A nanobody against lactoylglutathione lyase, round by round

The starting design is a 125-residue nanobody that sits against loops and strands of lactoylglutathione lyase from an Actinomycetes bacterium. All structures and binding outcomes described here are computed predictions, not measurements.

Target sequence: MKPVGVQHVSIGVHDLAASITFYNLLGMTVDPSRPTFSVDGAWMQAGAQQVHLILTEKATPGLENHFAVIVDDLEACLNELGEQGVDAFRLNHVQGAGRQAFINDPSGNVIELNQPD

Starting design: QVQLQESGGGLVQAGGSLRLSCAASGHTSNLEIMGWFRQAPGKEREFVGAILVILGLASYADSVKDRFTISRDNAKNTVYLEMNNLKPEDTAVYYCAAKEPGSNGFSFYKSFAYWGQGTQVTVSS

Here is the predicted structure of the unmutated complex.
Amino acid sequence: MKPVGVQHVSIGVHDLAASITFYNLLGMTVDPSRPTFSVDGAWMQAGAQQVHLILTEKATPGLENHFAVIVDDLEACLNELGEQGVDAFRLNHVQGAGRQAFINDPSGNVIELNQPD
Amino acid sequence: QVQLQESGGGLVQAGGSLRLSCAASGHTSNLEIMGWFRQAPGKEREFVGAILVILGLASYADSVKDRFTISRDNAKNTVYLEMNNLKPEDTAVYYCAAKEPGSNGFSFYKSFAYWGQGTQVTVSS
Repeated sequence: MKPVGVQHVSIGVHDLAASITFYNLLGMTVDPSRPTFSVDGAWMQAGAQQVHLILTEKATPGLENHFAVIVDDLEACLNELGEQGVDAFRLNHVQGAGRQAFINDPSGNVIELNQPD
Repeated sequence: QVQLQESGGGLVQAGGSLRLSCAASGHTSNLEIMGWFRQAPGKEREFVGAILVILGLASYADSVKDRFTISRDNAKNTVYLEMNNLKPEDTAVYYCAAKEPGSNGFSFYKSFAYWGQGTQVTVSS
């Protein structure tokens, strides 16, 4: 068995409209081809992969449960997000891990912004 | 319920070093972030630095970057702040703070639920 990549990540959100607006700030767009499921949600397009939002009342997991998106200019991204009121936890640079920062979505999910070395 | 106790403050000459400790006790297994804030007389409390408990990765305010180091001893539930090359402007009461997951999802630096009583650091010129 040889997977060819990650197709999507799925996360729980507490407010679907607010979450879609937030992921739009990250440059992701709604994929309108999402079928009707028994649970409300949205598919957010991020390059060739997706982030799937599932509306839930369940508590958000801790930060060890996060995903990362690749950015080409971390500081420019953080400045843009800061103008929109999004705070970031800027990590000290660890050689080989890229330049990293964490942000929260409206439900408290952690997203890493990673500028590769 | 989490209780935080700072120690290690004191008087030091400019250019000197101090190590602060923050011991956490109580229901500490769900702590996500531990960190340090400071408040100088007549100023607002400001962020100094924090460490992600599980990942051990740290973030620092620009004013202390490269002079301060945060580390954690998981076995003792203790976070340290090693302060080097201290300057008079580092004079403040230093507070330890801690945060649990999901306590307020908009900011890593806001909504810390637990606070210590503070320890005085005085840097003389």

Numbering runs sequentially along each chain, with no antibody scheme. All three of the binder's variable loops, the CDRs, meet the target. In CDR1, Glu32 hydrogen-bonds to the backbone of target Leu63. In CDR2, Leu52, Leu55 and Leu57 together cover a hydrophobic patch made of target Leu63, Phe89, Leu91 and Phe102. CDR3 residues 106 to 109 lie against target residues 87 to 89, 102 to 104 and Pro106. Each round alters the working design, meaning the best so far, and is compared with it. Changes are always in the binder.

1. Ser107Arg replaces a CDR3 serine that hydrogen-bonds to target Asp87. This variant is predicted to bind about as tightly as the working design, so serine stays. The arginine forms a salt bridge with the same aspartate, perhaps gaining no more than it costs to desolvate and immobilize a long charged side chain.

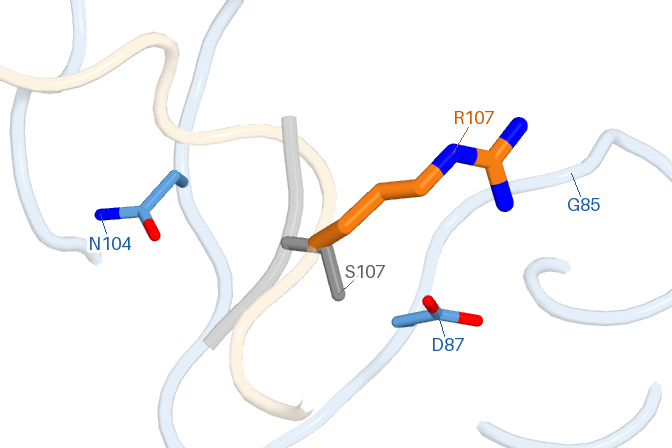
Ser107Arg, with the old side chain gray, the new one orange, and target Gly85, Asp87 and Asn104 blue. Throughout, dashed lines are the polar contacts of just the one model drawn; some don't hold up in repeat predictions, and the text doesn't count them.

2. Gly105Glu adds an acidic side chain where CDR3 only grazes target Asn104 and Asp105. The modelled interaction is essentially undisturbed, and the change is not kept. The glutamate merely brushes target Asn104 and seems to find no useful partner, although binder Leu52 and Tyr109 pick up packing elsewhere.

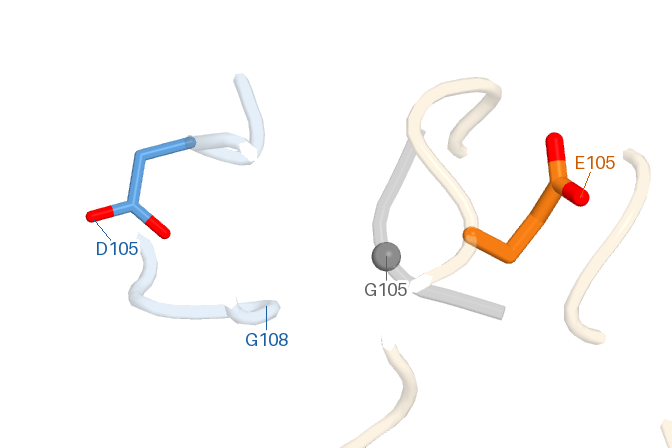
Gly105Glu, shown with target Asp105 and Gly108.

3. Leu57Ser and Phe106Met come together. The CDR2 leucine rests on target Leu91, and the CDR3 phenylalanine on target Pro106. Once both changes are in place, the binder is predicted to bind more tightly, and this becomes the working design. Ser57 still touches target Leu91 and hydrogen-bonds to the backbone of Asn92, while Met106 reaches target Phe22, Val86, Asp105 and Pro106. Binder Ala58 and Ser59 lose hydrogen bonds to the target backbone, and Ala50 loses its packing. The new hydroxyl and the flexible methionine may both help, but this round cannot separate them.

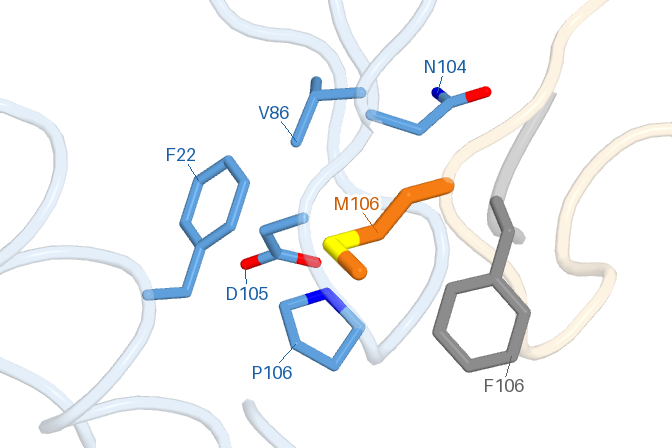
Phe106Met, shown with target Phe22, Val86, Asp105 and Pro106.

4. Pro101Val alters a CDR3 proline lying against target Gly62. Predicted binding is preserved at about the same level, and proline stays. Valine also reaches target Pro61, but binder Ser57 loses its hydrogen bond, so gains and losses may cancel.

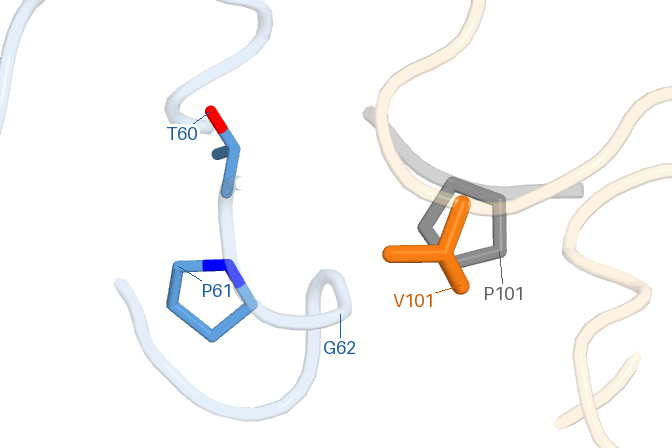
Pro101Val beside target Thr60, Pro61 and Gly62.

5. Gly105Trp puts a large aromatic group where the glycine lightly touches target Asn104, Asp105 and Pro106. It would seem to leave predicted affinity far lower, and glycine is retained. Tryptophan packs against those residues and target Phe22, Leu25 and Val86. However, binder Met106 loses target Phe22, Pro101 loses target Gly62, and Ser57 loses its hydrogen bond. The ring probably makes room for itself at the expense of existing contacts.

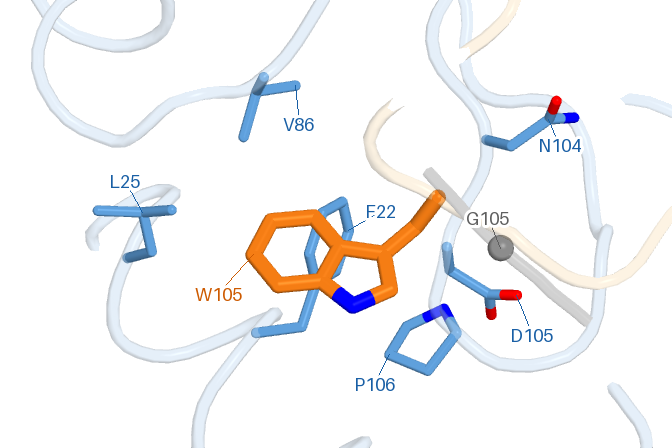
Gly105Trp among target Phe22, Leu25, Val86 and residues 104 to 106.

6. Ser59Asp changes a CDR2 serine that leans on target Phe89. On evaluation, this binder is predicted to bind more strongly, and it becomes the working design. Aspartate keeps that contact, packs against target Arg90 and restores the hydrogen bond to its backbone that was lost in round 3. A negative charge near arginine may also help, though no salt bridge is seen.

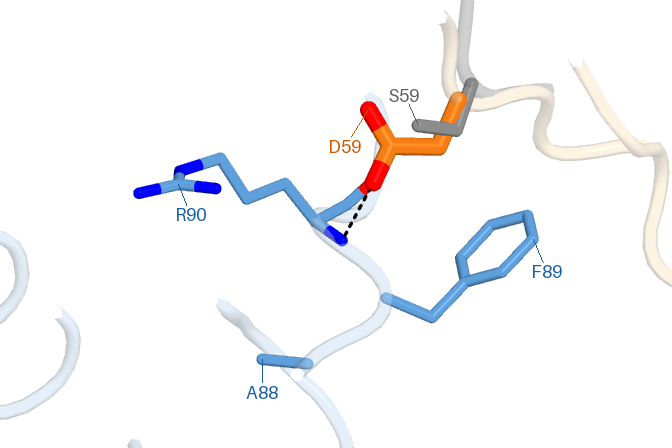
Ser59Asp beside target Ala88, Phe89 and Arg90.

7. Leu52Val and Met106Arg are paired. The leucine touches target Leu63, Phe89 and Phe102, and the methionine touches target Phe22, Asp105 and Pro106. The variant is predicted to bind less tightly than the working design and is set aside. Valine no longer reaches target Phe102, arginine lies against target Phe22, Val86 and Pro106, and binder Leu55 and Ser57 lose packing. Either thinner hydrophobic coverage or a charge in nonpolar surroundings could be responsible.

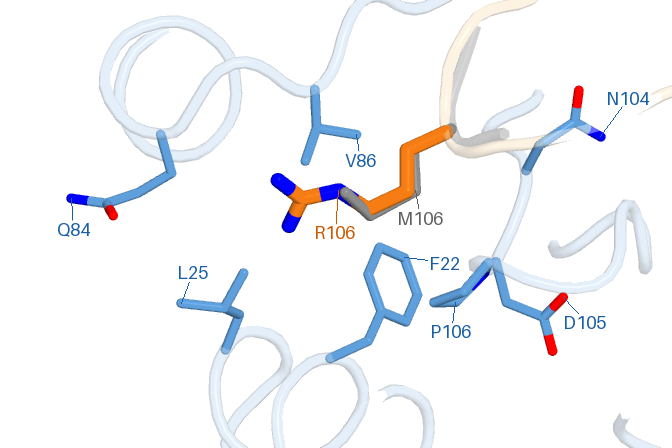
Met106Arg, with target residues including Phe22, Val86 and Pro106.

8. Ala50Pro alters a CDR2 residue just within reach of target Phe89, while Ser107Thr alters the serine bonded to target Asp87. With these changes the predicted interaction is severely undermined, and neither is kept. The variant cannot be placed reliably on the target, so contacts offer no explanation. Proline might distort the backbone leading into CDR2, but the branched threonine cannot be ruled out.

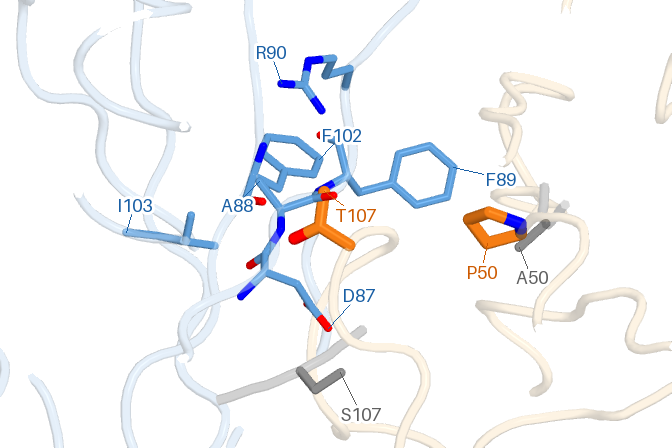
Ala50Pro and Ser107Thr laid onto the earlier design's pose, with target residues 87 to 90, Phe102 and Ile103.

9. Ser57Leu restores the original residue where serine touches target Leu91 and bonds to the backbone of Asn92. Once leucine is back, the binder is expected to bind far more loosely, so serine stays. Leucine keeps the packing, but its side chain cannot make the hydrogen bond. This isolates one change from round 3 and suggests that the small polar side chain matters in the working design.

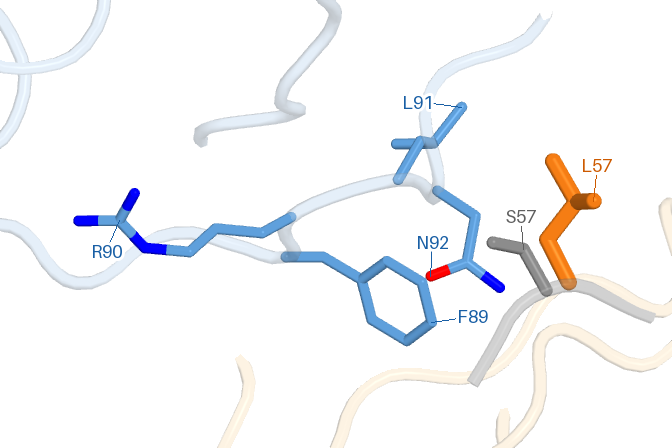
Ser57Leu beside target Phe89, Arg90, Leu91 and Asn92.

10. Ala58Arg lengthens a CDR2 residue that skims target Phe89, Arg90 and Asn92. Computed binding is impaired, and alanine remains. Arg58 makes a backbone hydrogen bond to target Asn92, and binder Met106 gains target Val86. These added contacts do not explain the decline.

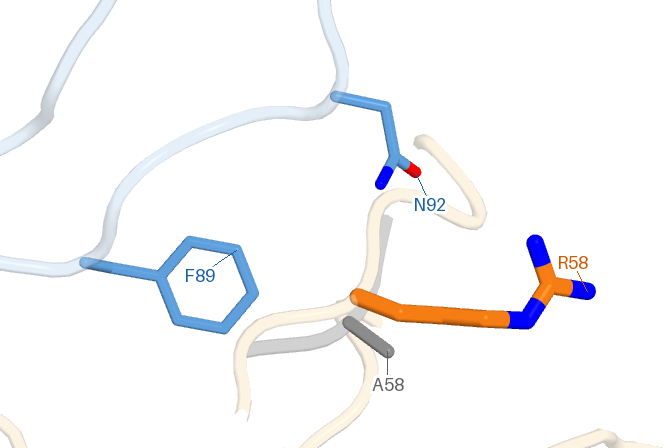
Ala58Arg, shown with target Phe89 and Asn92.

11. Leu52Phe enlarges the residue nestled against target Leu63, Phe89 and Phe102. It appears to leave modelled affinity much lower, and leucine is retained. Phenylalanine touches the same partners, but binder Glu32 loses its packing against target Leu63, as does binder Ser57 against target Leu91. The rigid ring may be too bulky to let those residues settle.

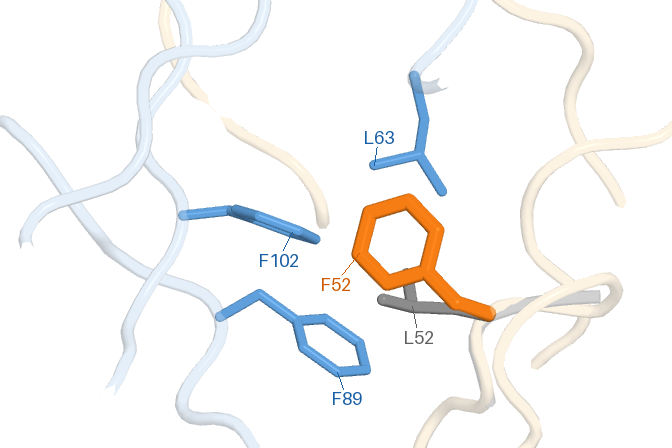
Leu52Phe among target Leu63, Phe89 and Phe102.

12. Asn104Arg replaces the binder's own Asn104, a CDR3 residue hydrogen-bonded to target His14. When evaluated, this binder is predicted to bind about as strongly as the working design, which stands. Arginine only grazes target His14 and Pro106, while binder Met106 gains target Val86. The lost hydrogen bond probably contributes little.

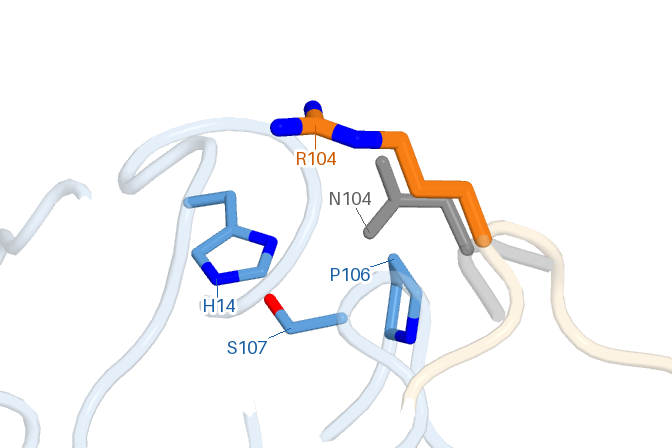
Asn104Arg near target His14, Pro106 and Ser107.

13. Glu32Lys and Phe108His are made together. The glutamate packs against target Leu63 and bonds to its backbone, close to the like-charged target Glu64. The phenylalanine lies on target Phe89, Phe102, Ile103 and Asn104. This variant is predicted to bind far less tightly and is dropped. Neither new residue holds a stable contact, the binder shifts, and its Leu55, Pro101 and Met106 lose packing. Any relief of charge repulsion seems outweighed, though the damage cannot be assigned to either change alone.

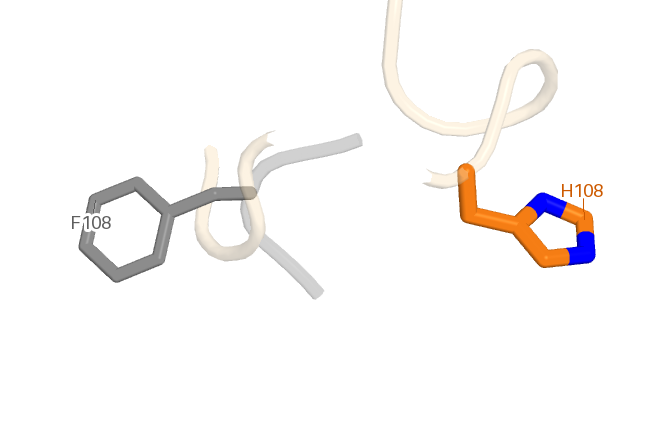
Phe108His, with the old binder laid onto the new pose and no target residues drawn.

14. Leu52Val returns, now with Asp59Leu. Leu52 contacts target Leu63, Phe89 and Phe102, while Asp59 contacts target Phe89 and Arg90 and bonds to the latter's backbone. Owing to this pair, the modelled interaction is greatly weakened, and the working design stands. Valine again misses target Phe102, and Leu59 retains only target Phe89. Binder Ile54 gains target Leu63, but binder Ser57 loses its hydrogen bond. Losing CDR2's bonds to the target backbone plausibly adds to the cost of a shorter residue 52.

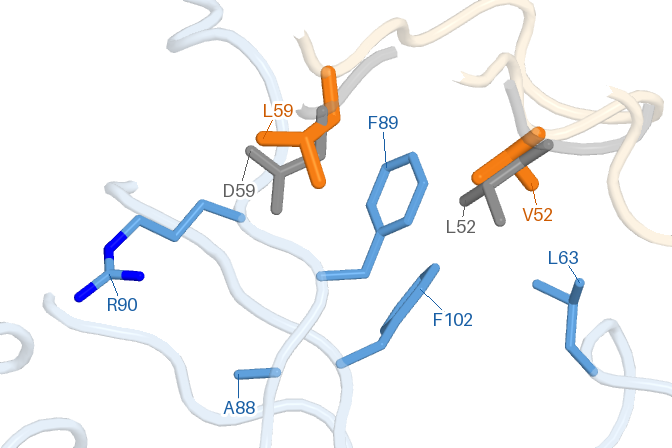
Leu52Val and Asp59Leu, with target Leu63, Phe89, Arg90 and Phe102.

15. Phe108Ser removes the ring that covers target Phe89, Phe102, Ile103 and Asn104, at a position whose backbone bonds to target Asp87. With serine in place, the binder is predicted to bind more tightly, and this becomes the working design. Ser108 keeps only the backbone bond, but CDR3 rearranges. Binder Met106 leaves target Phe22 and Pro106 for the surface the ring vacates, and binder Gly105 gains a backbone hydrogen bond to target Asn104. Binder Leu52 also reaches target Leu91, and binder Asn104 reaches target Pro106. The benefit likely comes from the room that serine gives its neighbours.

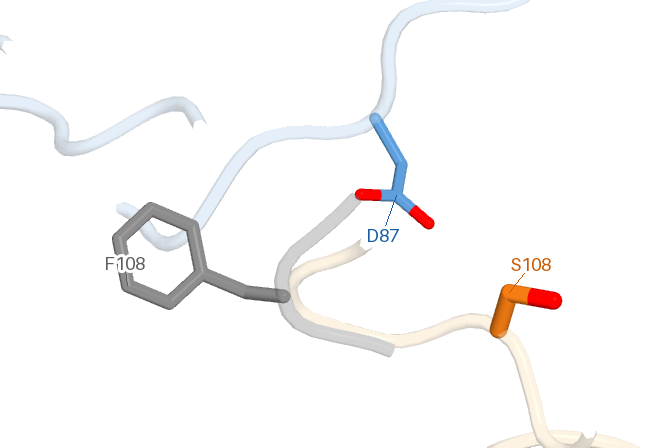
Phe108Ser and target Asp87, with the old binder laid onto the new pose.

16. Gly102Leu adds a side chain where CDR3 passes lightly over target Thr60, Ser107 and Gly108. Predicted binding is badly impaired, and glycine stays. Leucine packs against target Gly108 and the binder shifts. Its Ser108 and Tyr109 gain contacts, but its Gly105 and Met106 lose their backbone hydrogen bonds. The loop may need glycine's small size or flexibility to hold its arrangement.

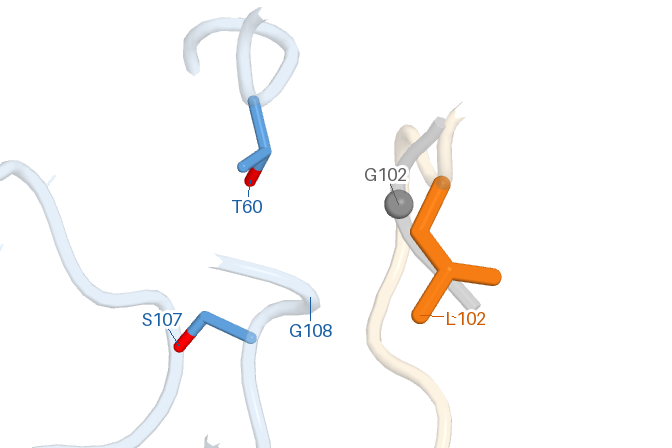
Gly102Leu near target Thr60, Ser107 and Gly108.

17. Leu55Pro and Asp59Glu both fall in CDR2. The leucine covers target Leu63 and Phe102, and the aspartate engages target Phe89 and Arg90. The pair would seem to leave computed affinity far lower, and neither change is kept. No dependable binding position emerges, so there are no contacts to interpret. Proline could bend the loop and remove packing, or the longer glutamate could miss the backbone bond.

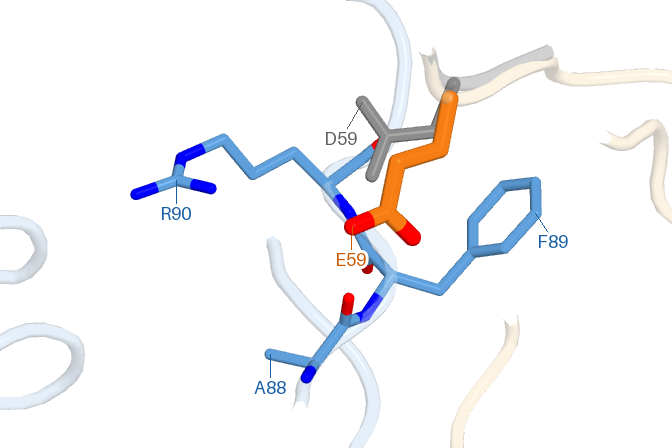
Asp59Glu laid onto the earlier design's pose, with target Ala88, Phe89 and Arg90.

18. Leu55Met changes that same leucine over target Leu63 and Phe102. On evaluation, this binder is expected to bind about as strongly as the working design, so leucine remains. Methionine touches the same partners, suggesting that another hydrophobic side chain of similar size serves equally well.

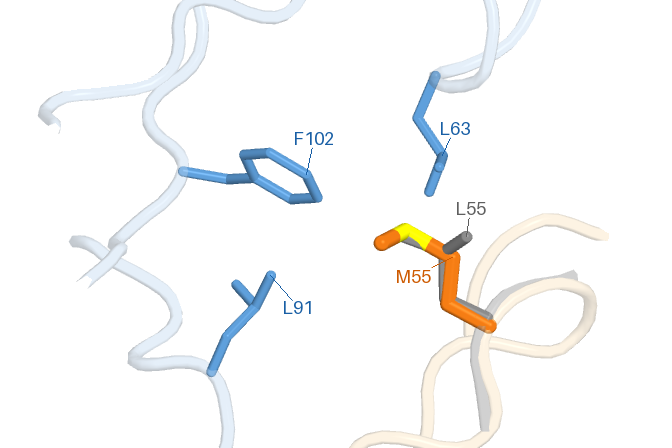
Leu55Met beside target Leu63, Leu91 and Phe102.

The best design overall comes from round 15 and carries Leu57Ser, Ser59Asp, Phe106Met and Phe108Ser. It is predicted to bind far better than the starting design, and its interface is modelled with confidence.

Final design: QVQLQESGGGLVQAGGSLRLSCAASGHTSNLEIMGWFRQAPGKEREFVGAILVILGSADYADSVKDRFTISRDNAKNTVYLEMNNLKPEDTAVYYCAAKEPGSNGMSSYKSFAYWGQGTQVTVSS

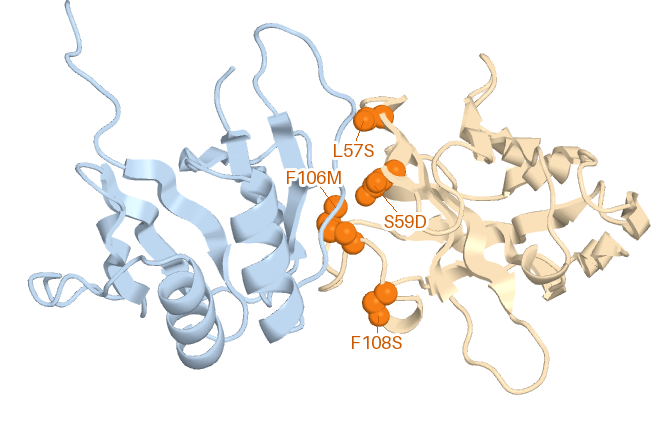
The whole final complex, with the target pale blue, the binder pale orange, and side chains that differ from the start as orange spheres.

Against this target, the predictions favor medium-sized hydrophobic side chains over the patch formed by target Leu63, Phe89, Leu91 and Phe102. Leucine suits binder position 52, where phenylalanine fares poorly and valine appears only in unfavorable pairs. Leucine or methionine suits position 55. Methionine at 106 covers target Ala88, Phe89 and residues 102 to 104 when binder position 108 is a small serine.

Around that patch, the predictions favor polar side chains that bond to the target backbone: binder Ser57 to target Asn92, and binder Asp59 to target Arg90. Binder Glu32 bonds similarly to target Leu63, though it is never changed alone. Target Asp87 is held by the backbone of binder residues 106 to 108 and by the Ser107 side chain.

The predictions argue against leucine at binder positions 57 and 102, arginine at 58 and tryptophan at 105. They also suggest caution with proline in CDR2, although that evidence comes from paired changes. Added charges at binder positions 104, 105 and 107 bring no clear gain. Overall, they favor side chains that fit while leaving their neighbours' packing and hydrogen bonds well placed, even when a larger residue would touch more of the target.